# A minibinder against pollen-specific protein C13

The starting design was a 75-residue minibinder modelled against pollen-specific protein C13 from Phaseoleae. Its second strand paired with a target strand, while neighbouring strands and loops rested on the target's loops.

Target: MGKIVLALKKIILLSEKEIFHVKGSVYCDTCRAGFETNATFYIQGAKVGIQCKERKTMKVVYYTEGVTDSTGTYHIEVENDHRDNICECVLVKSPIKWCNTPDSGRDKSSIVLTHHQNGVVNHLHYANAMGYLRD

Starting design: MSKKKLIAETMEEVALEIKDGVFVTPKISRVINSKGEERFIIDFISDYQETLIIPNRKQAIFVYESRVKALKEVQ

Folding the sequences together gives this model.
């Protein structure tokens, strides 16, 4: 009887850990417009990083990567709280050699990876789209 | 001929929680294309999650600020 109660308490404690989800897209700016247009396409297999910098030193203290799926969308999960850090998505690598120049106005996306409320177990940030310029 | 590059800058952005545990980052940016044309880009302008392009600076700022205000008030 006591083992079952202890196991349930352990499961409840684990389920209360906050998981941070970051979803976004990567596109190719075929017209070099500086933004998405009807002529853009979304890039499958683009490597995206999440980096967090310590606010006082501006040194990178956390980094992880993900890759866009067949729709050009990435989904990166982070289990740790980064409340005192400045976090952003960044372009790492395009699989398309003729569309691999990051657009300096669209090569980063600010995100929040902080624990805000009791009871919220899934934290989701819809990141702004990031883009490469066609050569 | 001019070798002007695409010029882009973030004017303002803010991360907002639009419902419990869901965040977005409304943003207004300025782009000057190679032809010298100025455009203002507003991210997360509507529930469609579309990017809006406005050539007029005052109108773009008004739209962006109105959107951010609405998001903060509805929370």
């Amino acid at each position: 009887m006591g083992k079952i109660v202890l196991a349930l308490k352990k499961i409840i404690l684990l389920s209360e850990k906050e998981i941070f989800h970051v979803k976004g897209s990567v596109y190719c700016d075929t017209c070099r417009a500086g933004f998405e247009t009807n002529a853009t396409f979304y890039i499958q297999g683009a490597k995206v990083g999440i980096q967090c910098k310590e606010r006082k030193t501006m040194k990178v203290v956390y980094y992880t990567e993900g890759v866009t799926d067949s729709t050009g969308t990435y989904h990166i999960e982070v289990e740790n709280d980064h409340r005192d850090n400045i976090c952003e998505c960044v372009l790492v690598k395009s699989p398309i050699k003729w569309c691999n120049t990051p657009d300096s106005g669209r090569d980063k996306s600010s995100i929040v990876l902080t624990h805000h409320q009791n009871g919220v177990v899934n934290h989701l940030h819809y990141a702004n789209a990031m883009g490469y310029l066609r050569d | 001929m001019s070798k002007k590059k695409l010029i882009a800058e973030t004017m303002e952005e803010v991360a907002l929680e639009i419902k419990d545990g869901v965040f977005v980052t409304p943003k207004i940016s300025r782009v000057i294309n190679s032809k010298g044309e100025e455009r203002f880009i507003i991210d997360f302008i509507s529930d469609y999650q579309e990017t809006l392009i406005i050539p007029n600076r005052k109108q773009a700022i008004f739209v962006y600020e109105s959107r951010v205000k609405a998001l903060k008030e509805v929370q």

Every effect below came from comparing predicted complexes, so structures and outcomes alike were computed, not measured.

The binder's G21 and F23 made backbone hydrogen bonds with the target's L124, and F23 also with its Y126. Nearby, binder L6 lay against target G34, binder I41 and I53 against target F35, and binder D43 formed a salt bridge with target R106.

## The paired strand and its flanks

The first variant, E17H/G21L, was predicted to weaken binding greatly. E17, in the first strand, had only grazed the target's Q117, but G21, in the following loop, had bonded to its L124. The variant could not be placed reliably, perhaps because leucine disfavours backbone angles open to glycine.

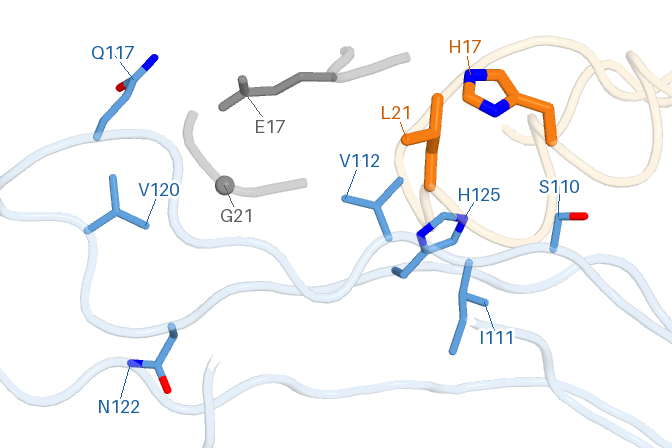
G21L and E17H near target Q117, V120 and N122, with old side chains gray, new ones orange and target residues blue. Each close-up shows one of several predicted models, with close polar atoms joined by dashes; the discussion ignores those that don't recur across predictions.

With L6F/D43M, computed binding went down sharply, and no dependable pose emerged. Phenylalanine may have crowded the loop contact between L6 and the target's G34, while methionine in the fourth strand could not replace the salt bridge from D43 to the target's R106.

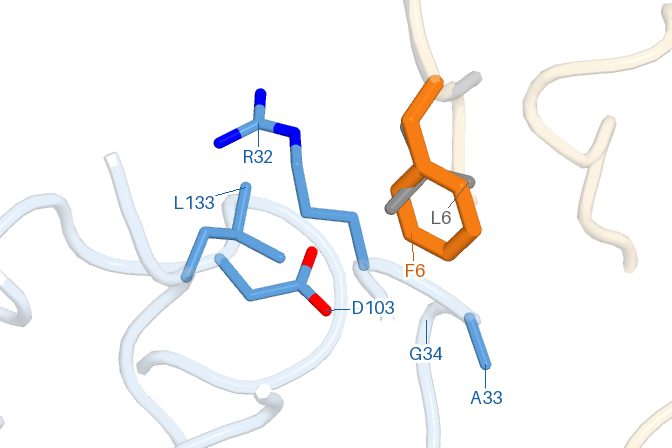
L6F beside target R32, G34 and L133.

D20N/F23P/V31S scored far below the starting design, with no clear placement. D20, in a loop, and V31, in the third strand, had made only glancing contacts, whereas the F23 ring had rested on the target's V112, H116, H123 and H125. Proline was the likeliest cause, since it lacks both that ring and the backbone NH used in strand pairing.

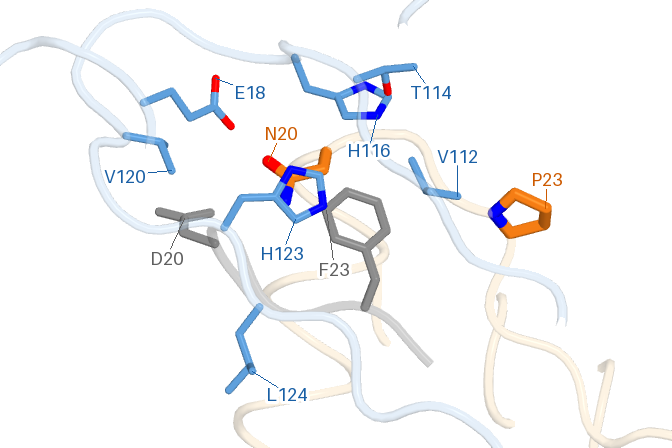
F23P and D20N near target V112, H116 and L124.

L6D/F23N/I41L was predicted to be highly deleterious. Asparagine could still pair through its backbone, yet the binder found no settled position. Polar groups at 6 and 23 plausibly spoiled the packing on the target's G34 and histidines, although the fourth-strand swap facing its F35 may also have contributed.

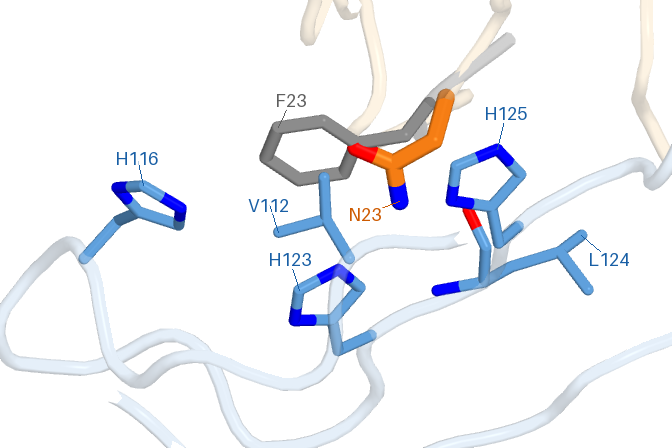
F23N beside target V112, H123 and H125.

Computed binding also fell steeply for E17Q/F23P/I41F, whose pose was uncertain. Proline again removed a strand-pairing donor, which probably obscured any effect of the neutral residue at 17 or the larger ring facing the target's F35.

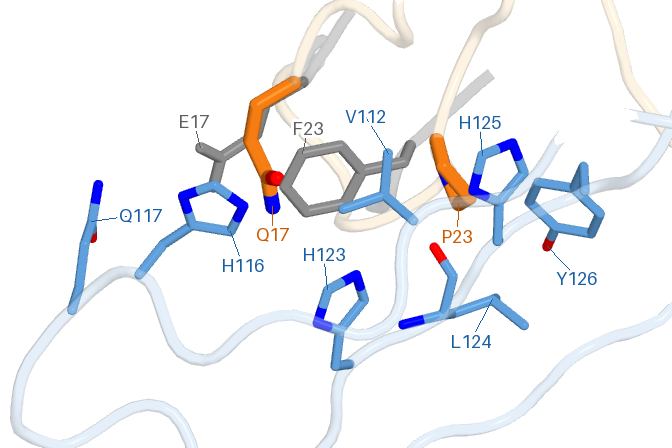
F23P and E17Q near target Q117, L124 and Y126.

G21Y/I41L scored far lower than the starting design and lacked a trustworthy pose. Both bulky replacements for G21 had now fared badly, suggesting little tolerance beside the target's L124, though neither was tested alone.

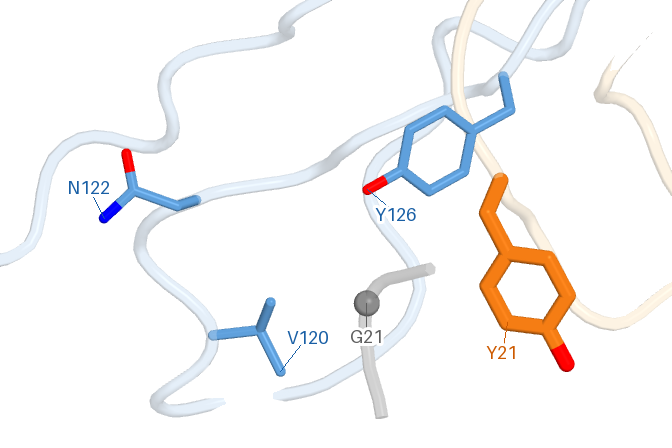
G21Y near target V120, N122 and Y126.

E13S/F23P/V31S was predicted to weaken binding severely, leaving the placement unresolved. Besides carrying proline in the paired strand, it shortened the first-strand side chain that had hydrogen-bonded to the target's S110. The starting design remained the current lead.

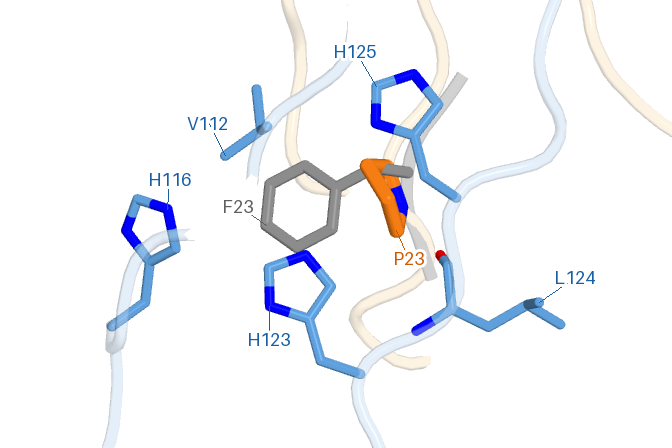
F23P beside target H123, L124 and H125.

## The target's loops and the wider rim

With L6I/A8H/V31L, computed binding went up. I6 added the target's R32 and L133 to the old G34 contact. In the first strand, A8 had merely brushed the target's G105, but H8 lay against its G34, D103, G105 and R106 and hydrogen-bonded to D103. L31 settled onto the target's G34 and F35, and binder Q49 gained a hydrogen bond to the backbone of target A127.

Fuller packing probably explained the gain, though no single swap could be credited. This variant became the current lead.

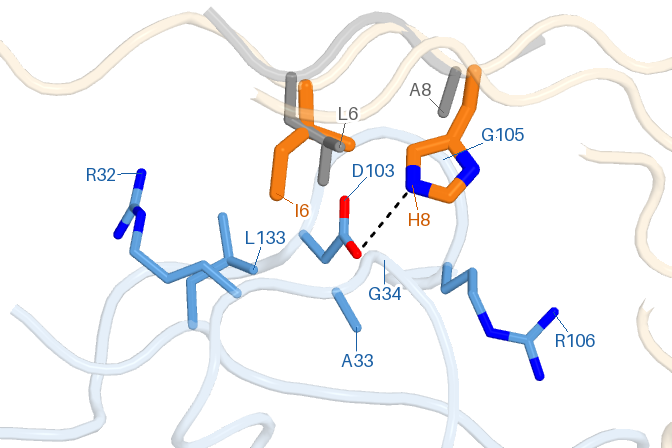
L6I and A8H among target R32, G34, D103 and R106.

Q49E/R67Y scored far below the current lead, with no reliable pose. R67, in the helix, had made no lasting target contact, while Q49, in a loop, had bonded to the target's A127. Glutamate cannot donate a hydrogen bond to a backbone carbonyl as glutamine can, which may explain the loss.

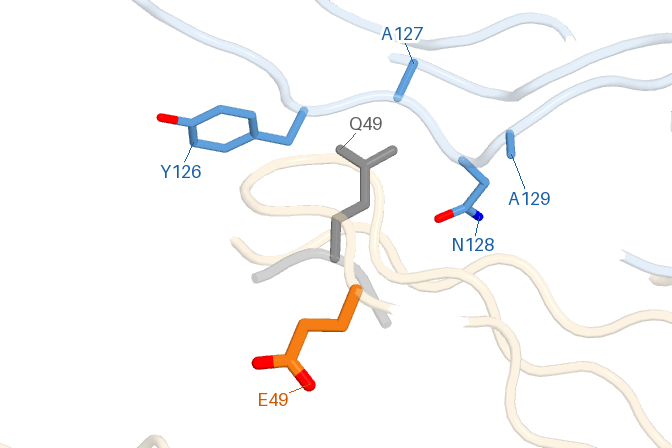
Q49E near target Y126, A127 and N128.

F23M/I53F was predicted to be deleterious. F53, in the fifth strand, still met the target's F35, but the binder shifted. M23 left the target's L124 and Y126 to pair with its R83 and lie against its R55, D84, N85 and I86, while binder I6, H8 and E13 each lost a contact. The flat ring at 23 may have helped fix the original alignment.

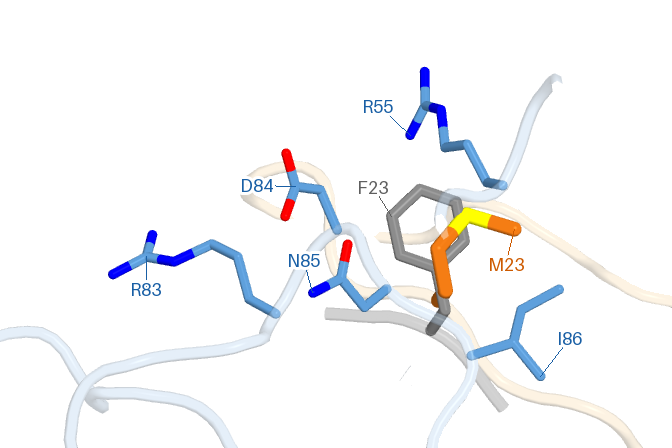
F23M near target R55, R83 and I86.

Computed binding dropped heavily with D43T/Q49D, and the pose became uncertain. Threonine gave up the salt bridge to the target's R106, and aspartate put another acid where glutamine had bonded to its A127. Either could have been responsible.

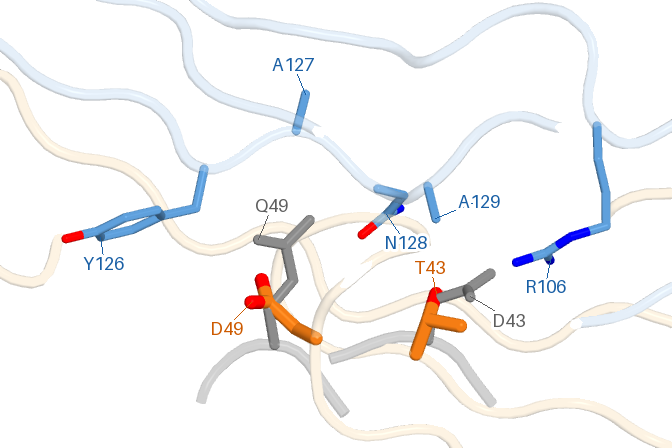
Q49D and D43T near target R106, A127 and N128.

H8R/I41F was predicted to weaken binding markedly and could not be positioned with confidence. Arginine replaced the compact histidine with a long cation beside the target's R106, while phenylalanine added bulk against its F35. Repulsion and crowding were both plausible.

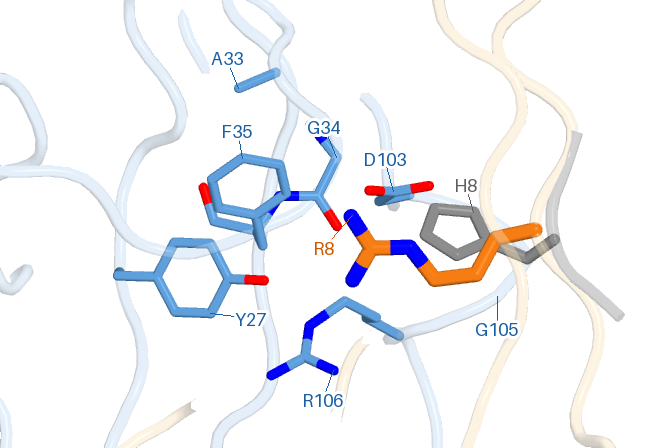
H8R among target G34, D103 and R106.

K3E/E17I/D20E scored well below the current lead, again without a firm placement. In that lead, K3, in the opening loop, hydrogen-bonded to the backbone of the target's D135, and E17 to its H116. Neither new side chain could reproduce those bonds, a likelier cause than lengthening D20, which only skimmed the target's N118 and V120.

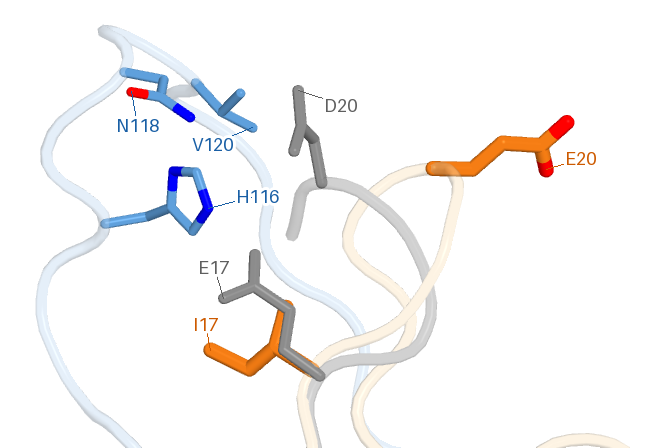
D20E and E17I near target H116, N118 and V120.

For F23S/V24A, computed binding went down steeply and no convincing pose remained. These second-strand residues had covered the target's V112, H125 and Y126. Both replacements could still form backbone bonds, suggesting that the pairing also needed side-chain packing.

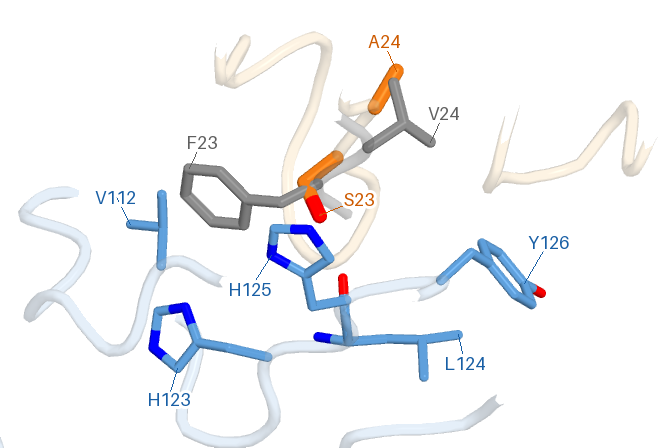
F23S and V24A beside target V112, H125 and Y126.

## The binder's loop from 45 to 49

S46T/Q49R was predicted to strengthen binding greatly. S46 had lacked a steady partner, and T46 only brushed the target's Y126. R49 exchanged glutamine's bond to the target's A127 for one to its S25, as might suit a longer hydrogen-bond donor. Binder I45 also gained packing on target A127 and N128, and binder A15 on target V112. Both swaps were carried forward in the new current lead.

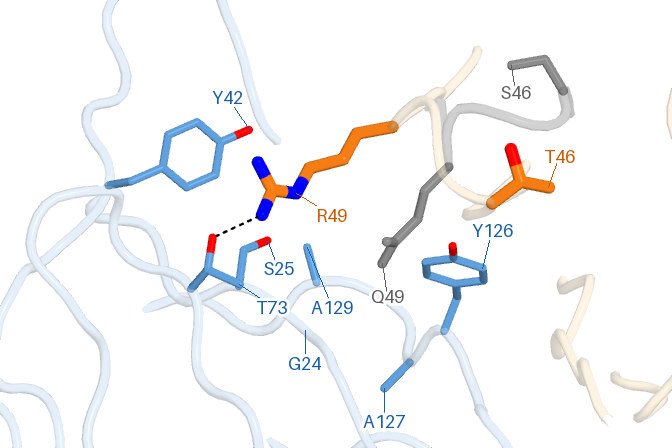
Q49R and S46T near target S25, Y42 and Y126.

T46S/R49E scored far below that lead and had no dependable pose, with glutamate replacing the arginine that had bonded to the target's S25. Because serine was restored, this variant differed from the previous, confidently placed lead only in having glutamate for glutamine at 49. That pointed to the acid itself.

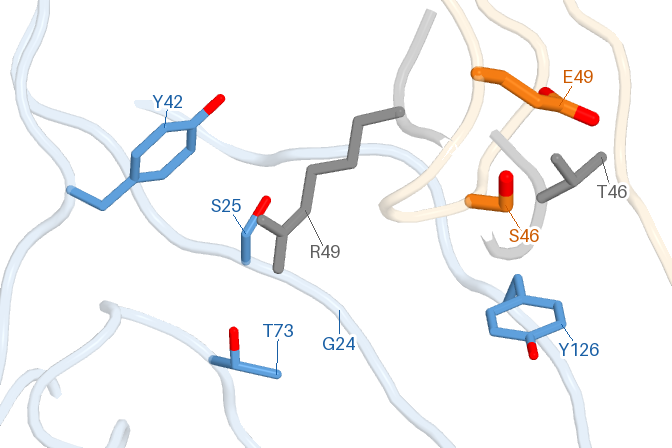
R49E and T46S near target S25, T73 and Y126.

T25V/I45A was predicted to be beneficial. In the loop after the paired strand, V25 gave up threonine's hydrogen bonds to the target's S110 and H125 but kept the backbone bond to its N128. A45 lost isoleucine's packing on the target's Y126 and A127, yet stayed against N128 and added a backbone bond to it.

The smaller residue may have let the loop settle closer, since binder T46 now rested on target Y126 and binder D47 formed a salt bridge with target K23. There were apparent costs: binder F23 left target V112, binder R49 left target S25, and binder D43 approached the like-charged target E36. This variant became the current lead.

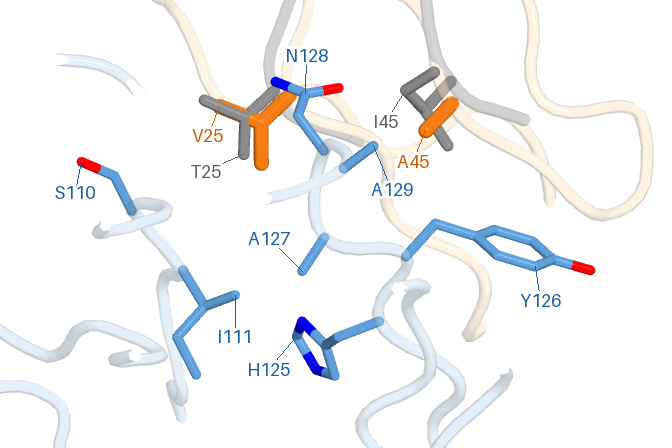
I45A and T25V near target S110, H125 and N128.

Computed binding went down sharply with H8R/T46V. R8 gained a salt bridge to the target's D103 and hydrogen bonds to the backbone of its G34 and S104, but sat close to its positive R106. Binder I6 lost its packing on target R32, G34 and L133, and V46 no longer held the target's Y126. These losses seemingly outweighed the new polar contacts.

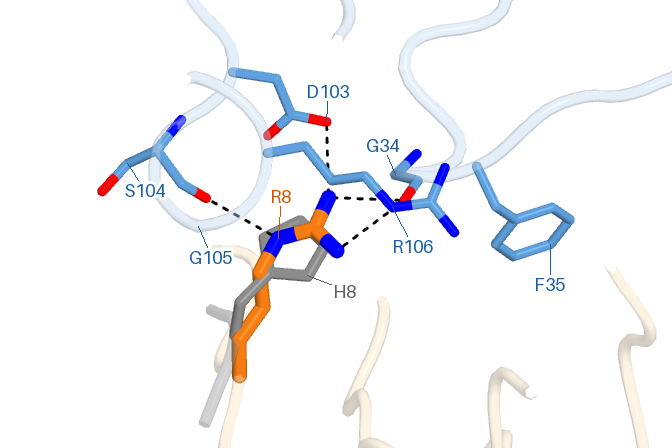
H8R beside target D103, S104 and R106.

V25T/R49E was predicted to be strongly deleterious, and its pose was unresolved. R49 had been lying against the target's Y42 and hydrogen-bonding to its T73 and the backbone of its T71. Threonine at 25 had been tolerated in earlier leads, so glutamate was the more probable cause.

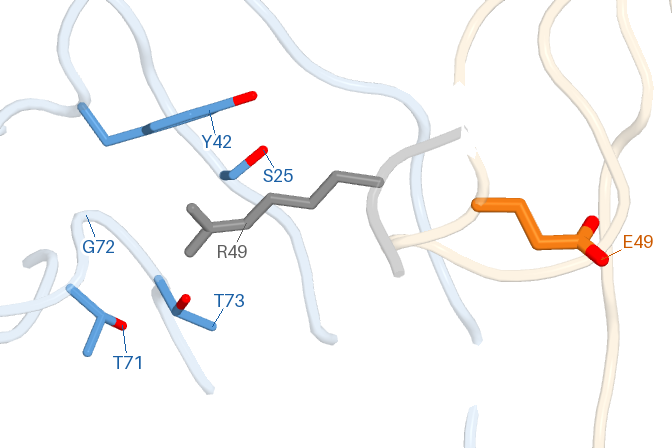
R49E near target Y42, T71 and T73.

## The whole interface

The best design overall was the variant that introduced T25V/I45A. It carried L6I/A8H/T25V/V31L/I45A/S46T/Q49R, had a confidently predicted interface and scored far above the starting design.

Final design: MSKKKIIHETMEEVALEIKDGVFVVPKISRLINSKGEERFIIDFATDYRETLIIPNRKQAIFVYESRVKALKEVQ

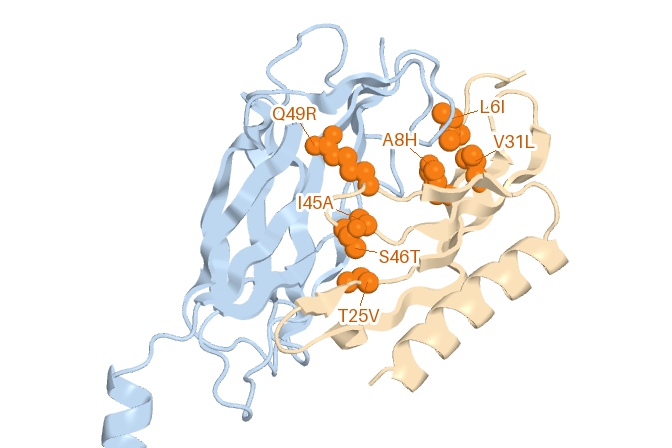
The final complex, with the target pale blue, the binder pale orange and side chains that differ from the start as orange spheres.

Because the swaps came in groups, most preferences are inferences. The predictions favor a binder strand paired with the target's L124 and Y126, with glycine at 21, phenylalanine at 23 and valines at 22 and 24. Around the target's G34 and F35, they favor branched aliphatic residues at binder positions 6, 31, 41 and 53. Histidine at 8 and aspartate at 43 suit the target's D103 and R106, respectively.

Near the target's Y126 and N128, the favored combination is valine at 25, alanine at 45 and threonine at 46, with D47 reaching the target's K23 and a long hydrogen-bond donor, arginine, at 49. The predictions argue against an acid at 49, proline or small polar residues at 23, bulk at 21, arginine at 8 and loss of the charge at 43.